Engineer: The target is the cell fate regulator YlbF (YheA/YmcA/DUF963 family) from Thermoactinomycetaceae: MTTANPYDKAYELARALQNSDEMKGLQTSWHKASQHPDHRRILEQYRQIAGEVQALQMQGRKPRQEMMNELNRLMDEIRSDPQLFQYMEAEVRVGQLMTDIMRILGEPLQEIHKQRAVD

The starting minibinder is: SPELDGAAMFLKFAGLYLTDEIQRVRREIAEDPDGPEAAGNRHLLEWLEFSRSRVAEKWKRVLAALPEEARQ

Co-folded model of the target and the binder:
């Protein structure tokens, strides 16, 4: 009995991601937001601080209050500009799509690890 | 660089996924700590936490390599 080749399905998934409404929305909103140099600077600063916060959380550590204050200030700047906010909403949608896909792909591996507790 | 940007995106999504899954499994254990799935969930949690620590190590290296432009 012939079964599907996982690599063929992975390429099909990559193509579907490229053509998704979420990825198209991200591309369109990035194009609009990045026309303004100040918007690009704000988004780059946000990316750096949010990355540092994520790194601490992955280590089980709490970010310092000063770091959270700076992140919140950048988030307020983004919310106050329609093009920045639209871009951030598009990033959230792509992030949700990607984590949903990782959950689907991860289910077989998680099940294997749950089964190791037997014996 | 473009290679670092690609690795950064993948590690970002991997970190988000693992954080969400760790929180989910912790809640399942807390809701039924002596139930039939508790041992399996504790084993799964150990694997997820180990995986997140590996992602966190790689993520720190990616952050250290990013350009300095955003600091001005």
């Amino acid at each position: 009995m012939t079964t599907a080749n996982p690599y063929d399905k992975a390429y099909e998934l990559a193509r579907a991601l490229q053509n998704s409404d979420e990825m198209k929305g991200l591309q369109t909103s990035w194009h609009k937001a990045s026309q303004h140099p100040d918007h690009r600077r704000i988004l780059e600063q946000y990316r750096q601080i949010a990355g540092e916060v994520q790194a601490l959380q992955m280590q089980g550590r709490k970010p310092r209050q000063e770091m959270m204050n700076e992140l919140n200030r950048l988030m307020d700047e983004i919310r106050s500009d329609p093009q920045l906010f639209q871009y951030m909403e598009a990033e959230v949608r792509v992030g949700q799509l990607m984590t949903d896909i990782m959950r689907i792909l991860g289910e077989p591996l998680q099940e294997i690890h749950k089964q190791r507790a037997v014996d | 660089s473009p290679e670092l940007d690609g690795a950064a995106m993948f590690l970002k999504f991997a970190g988000l996924y693992l954080t969400d899954e760790i929180q989910r499994v912790r809640r399942e254990i807390a809701e039924d700590p002596d139930g039939p799935e508790a041992a399996g969930n504790r084993h799964l949690l150990e694997w997820l936490e180990f995986s997140r620590s590996r992602v966190a190590e790689k993520w720190k290296r990616v952050l250290a390599a990013l350009p300095e432009e955003a600091r001005q």

All structures and outcomes here are computed predictions, untested by experiment.

In the first round, is A14->F in the binder's first helix likely to strengthen binding?

Analyst: No, it's probably neutral. Alanine grazes target M102 and phenylalanine rests against it, but the added hydrophobic contact brings no clear gain. The starting design remains the template.

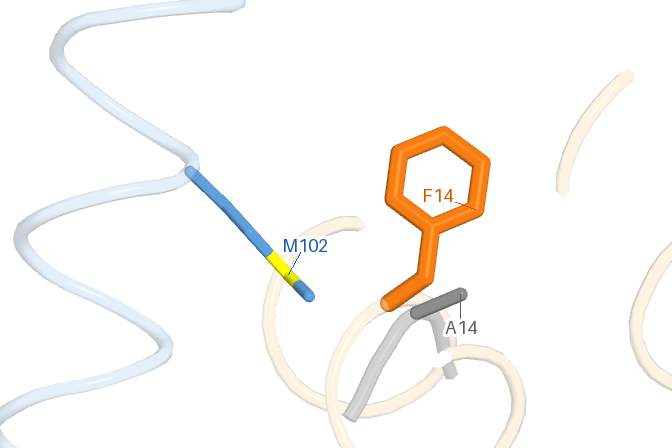
A14->F beside target M102, with the old side chain gray, the new orange and target residues blue. Dashes in these pictures mark polar contacts in a single prediction; the text goes by what most predictions agree on, which may be fewer bonds.

Engineer: Describe the predicted effect of K12->Y, E21->M and K60->F.

Analyst: Decline, a large one, with no reliable placement on the target. Binder K12 and E21 had salt bridges to target E91 and R103, which uncharged replacements cannot make. That may matter, but the three mutations can't be separated.

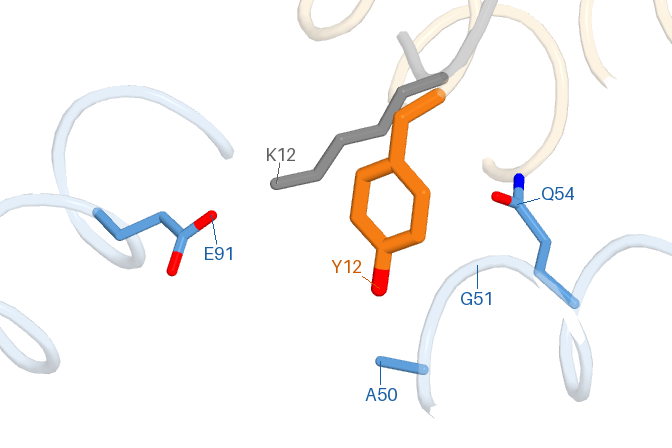
K12->Y with target A50, G51, Q54 and E91.

Engineer: Hypothetically, would Y17->F with A56->D leave this binder worse at holding the target, or better?

Analyst: Far worse, by prediction, and the binding position becomes uncertain. Phenylalanine lacks the hydroxyl for binder Y17's hydrogen bond to target Q110, while aspartate puts a charge where alanine met target M58. Either could be responsible.

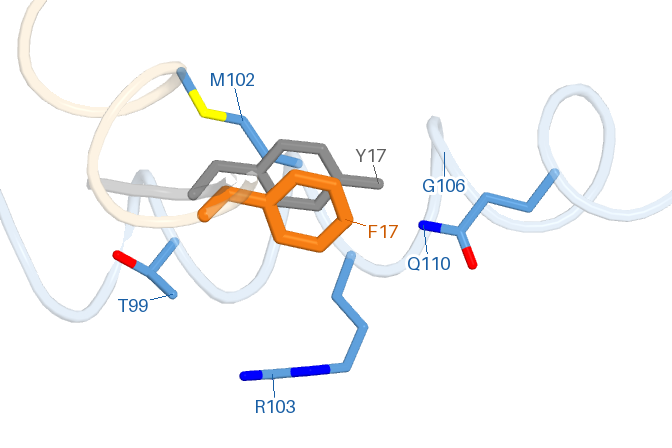
Y17->F with target T99, M102, R103, G106 and Q110.

Engineer: Is the L16->F version a better binder than the template?

Analyst: No, they're predicted to be on par. Leucine brushes target Q54 and T99, and the ring leans on Q54. This position seems peripheral.

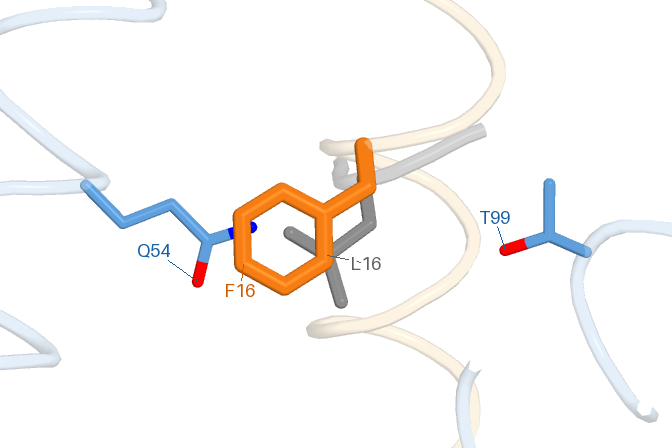
L16->F with target Q54 and T99.

Engineer: Are W47->F, A56->I and L66->M, all in the second helix, likely to strengthen binding?

Analyst: No, they probably weaken it. Phenylalanine touches target L109 and H113 but loses tryptophan's hydrogen bond to H113 and its contact with Q110, a plausible cost. Isoleucine reaches target Q59 as well as M58, and binder position 66 makes no lasting contact either way.

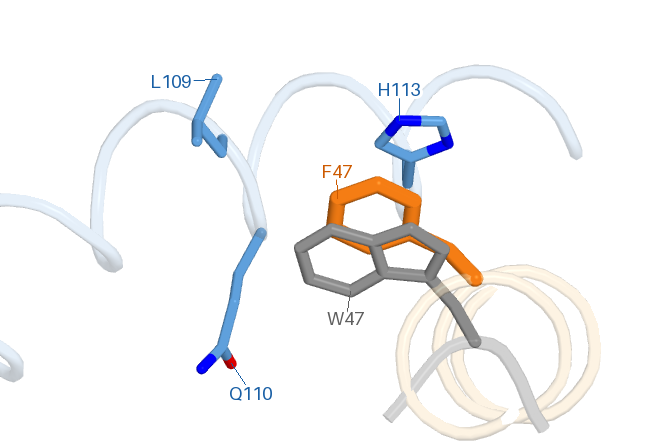
W47->F with target L109, Q110 and H113.

Engineer: What is predicted for A8->D with L44->M?

Analyst: Decline. Methionine lies against target Q110 and K114 as leucine did, and neither residue at binder position 8 steadily touches the target. The contacts don't explain the drop.

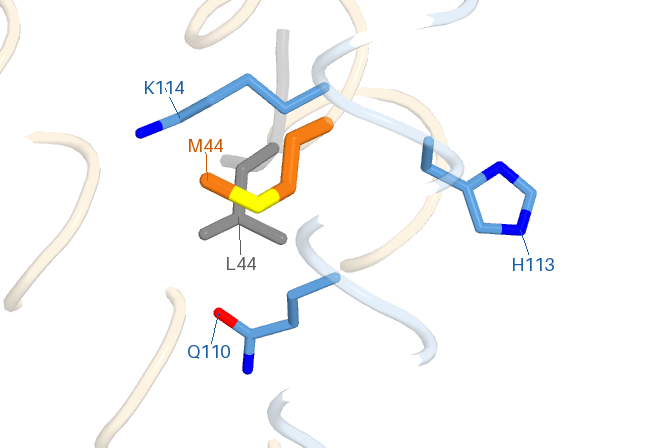
L44->M with target Q110, H113 and K114.

Engineer: Suppose the binder carries A56->Y and P67->A. Would it fare worse against the target, or better?

Analyst: Better, in the prediction, so this becomes the template. Alanine 56 touched only target M58, whereas tyrosine also covers A55 and Q59 and hydrogen-bonds to Q59. Binder position 67 stays off the interface, though replacing proline might steady the helix. This round can't apportion credit.

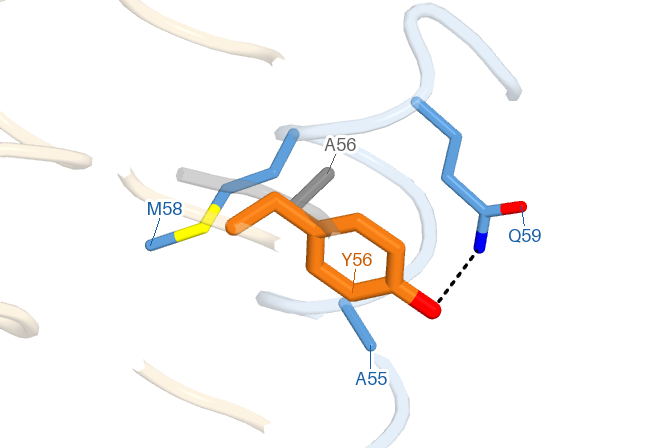
A56->Y with target A55, M58 and Q59.

Engineer: Is the F13->N version a better binder than this template?

Analyst: No, it's predicted to be poorer. Phenylalanine spans target G95, M98 and M102, while the smaller, polar asparagine keeps only M98. Lost hydrophobic coverage is a likely cost in this setting.

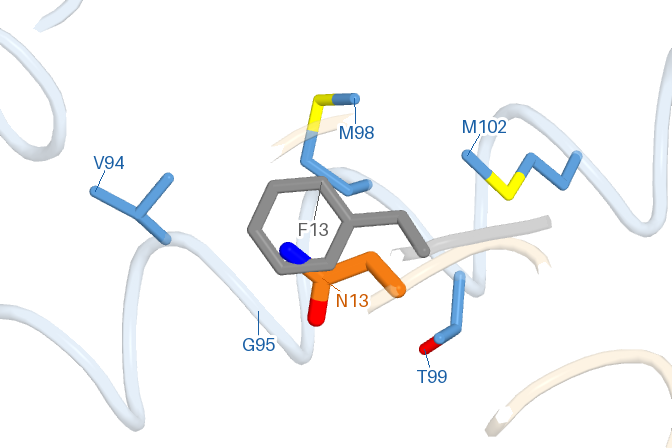
F13->N with target V94, G95, M98, T99 and M102.

Engineer: Are E21->V and R24->H likely to strengthen binding?

Analyst: No, they probably weaken it greatly, and no dependable complex emerges. Both original residues hydrogen-bond to target Q110. Valine's side chain cannot, and histidine has less reach than arginine, which suggests this polar network matters.

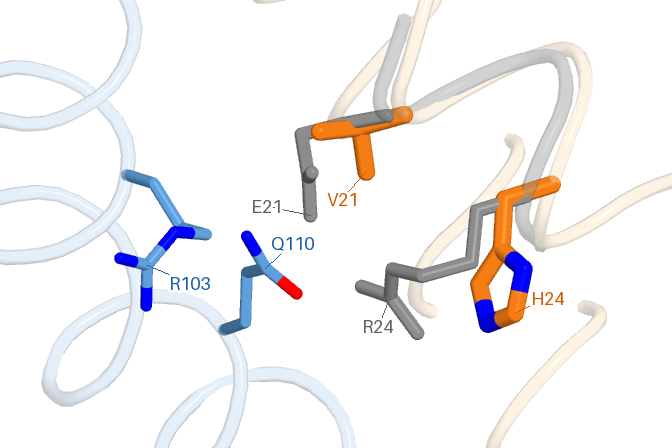
E21->V and R24->H with target R103 and Q110.

Engineer: Give me a word for the predicted effect of Y17->W, H43->L and W47->T.

Analyst: Decline, and steep, with no trustworthy docking. Binder Y17 hydrogen-bonded to target Q110, W47 did so to H113, and H43 lay along H113, R116 and A117. Reshaping all three probably disrupts the fit along that helix.

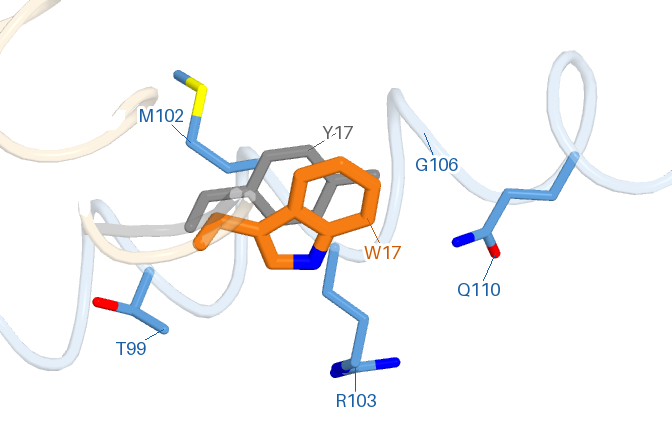
Y17->W with target T99, M102, R103, G106 and Q110.

Engineer: If Y56->A restores the original residue, would you expect a worse binder or a better one?

Analyst: Better, as modelled, and it becomes the template. Alanine keeps only target M58, giving up A55 and Q59. Elsewhere, binder D5 and K12 form salt bridges to target R47 and E91, and binder M9 meets target L26, though some other contacts go. Only P67->A now differs from the start, so the earlier gain apparently came from that mutation rather than the tyrosine.

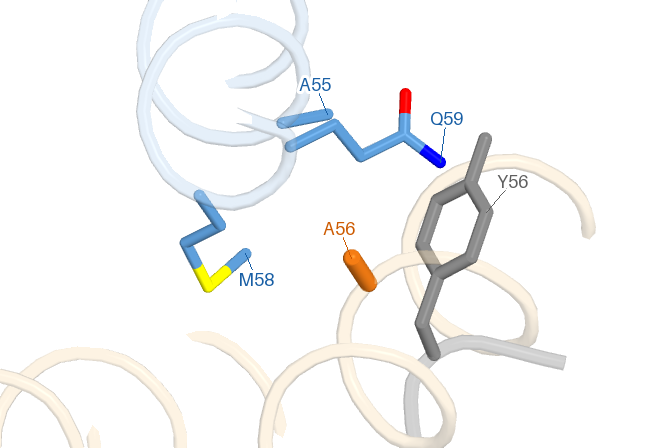
Y56->A with target A55, M58 and Q59.

Engineer: Is the version with H43->A, W47->F and K60->D a better binder?

Analyst: No, it's predicted to be much poorer. Alanine only skims target H113 and A117, and phenylalanine keeps H113 without the hydrogen bond, losing L109 and Q110. Aspartate trades contact with target A55 for a hydrogen bond to Q59. I suspect the thinner coverage around H113.

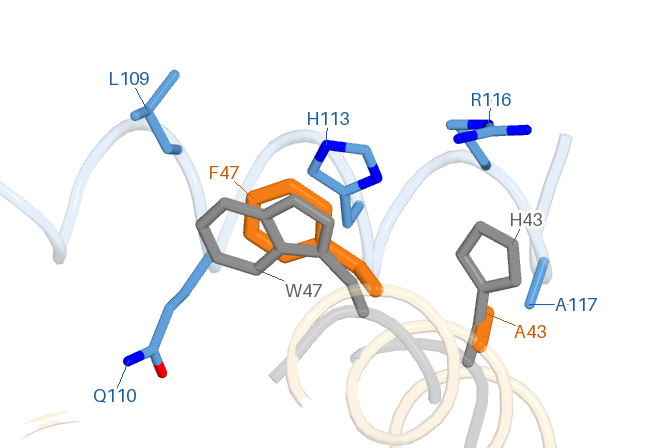
W47->F and H43->A with target L109, Q110, H113, R116 and A117.

Engineer: Are R52->M, S53->A and K60->L likely to strengthen binding?

Analyst: No, they probably weaken it sharply, leaving the pose unresolved. Binder R52 lay against target M58 and K60 against A55, while S53 had no stable contact. Removing two charges may hurt, but the contacts single out no cause.

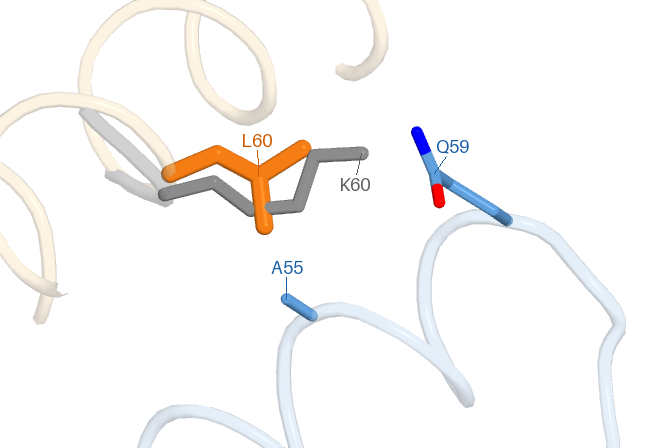
K60->L, laid onto the earlier design's pose, with target A55 and Q59.

Engineer: What is predicted for F13->N, W59->L and K60->E?

Analyst: Improvement, and all three enter the template. Glutamate keeps lysine's contact with target A55 and adds a hydrogen bond to Q59 and a salt bridge to R61. Leucine retains only target A55, losing tryptophan's M58 contact and backbone hydrogen bond to G51. Asparagine again touches only target M98. Since F13->N alone hurt an earlier template, the new charge pairing is a tempting explanation, but it isn't isolated.

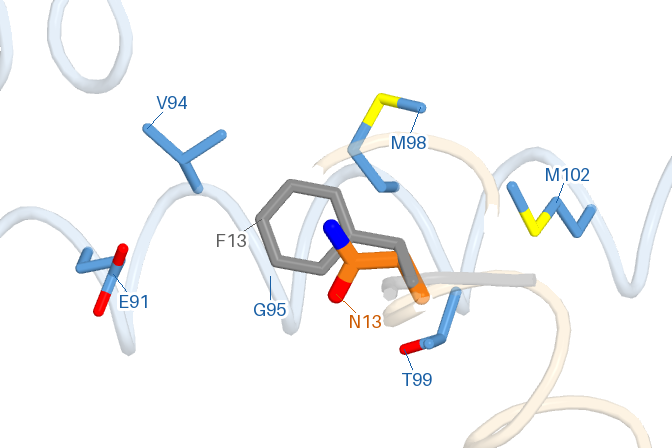
F13->N with target E91, V94, G95, M98, T99 and M102.

Engineer: With Y17->Q, would the binder be expected to grip the target worse than the template does, or better?

Analyst: Far worse, according to the prediction. Glutamine still meets target M102 and R103 but loses T99 and the hydrogen bond to Q110, and binder E21's bond to Q110 goes too. Tyrosine seems to supply both a broad ring and a well-placed hydroxyl.

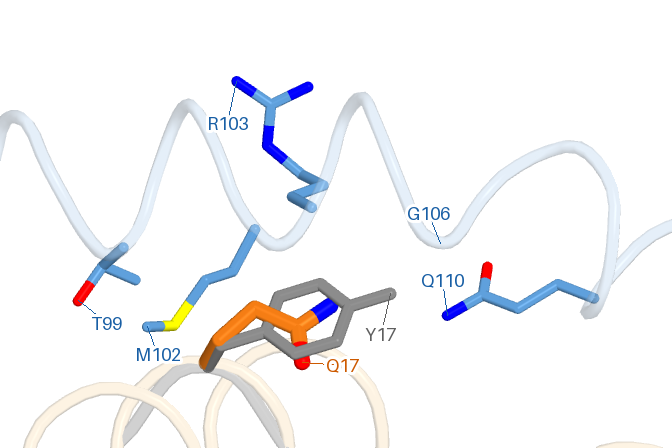
Y17->Q with target T99, M102, R103, G106 and Q110.

Engineer: Is the version with K12->Y, L44->Q and V55->L a better binder?

Analyst: No, it's predicted to be poorer. Tyrosine settles against target A50, G51 and Q54 but drops lysine's hydrogen bond to the R47 backbone. Glutamine adds a hydrogen bond to target Q110, and leucine meets target M58 more fully. Meanwhile binder R24 loses target Q110 and binder W47 loses L109, so the new contacts may displace more useful ones.

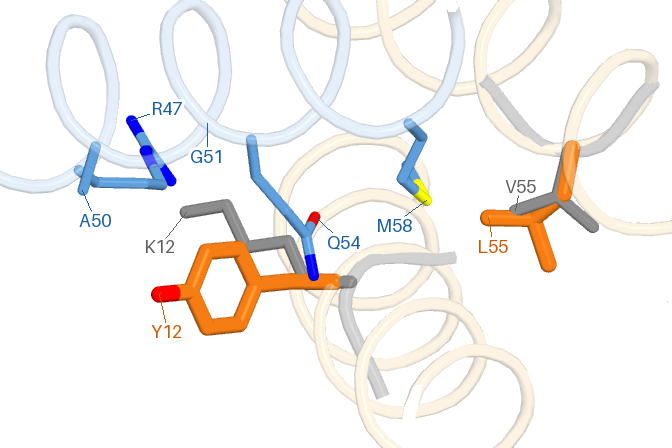
K12->Y and V55->L with target R47, A50, G51, Q54 and M58.

Engineer: Which design is best overall?

Analyst: The one carrying F13->N, W59->L, K60->E and P67->A, predicted to bind far better than the start: SPELDGAAMFLKNAGLYLTDEIQRVRREIAEDPDGPEAAGNRHLLEWLEFSRSRVAEKLERVLAALAEEARQ

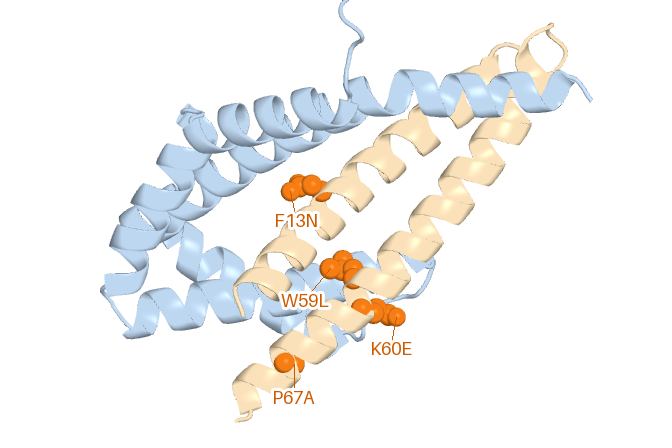
The final complex, with the target pale blue, the binder pale orange and the changed side chains as orange spheres.

Engineer: What does this target want from a binder?

Analyst: The predictions favor a polar network around target Q110, made by binder Y17, E21 and R24, with E21 also pairing with target R103. Y17 has the clearest support, since changing it alone is very costly. Around target H113 they favor binder W47, a large ring that can hydrogen-bond, with H43 and L44 alongside, although those were only changed in combination.

In the best design, hydrophobic binder M9, F10 and A14 cover target L26, V94, M98 and M102. Near target M58, Q59 and R61, the favored combination has small A56 and acidic E60, with helix-friendly alanine at position 67, off the interface.

The predictions argue against shrinking binder residue 17 or 47, stripping charges from the contact face, or adding bulk just for contact: larger rings at binder positions 14 and 16 gain nothing, and alanine beats tyrosine at 56.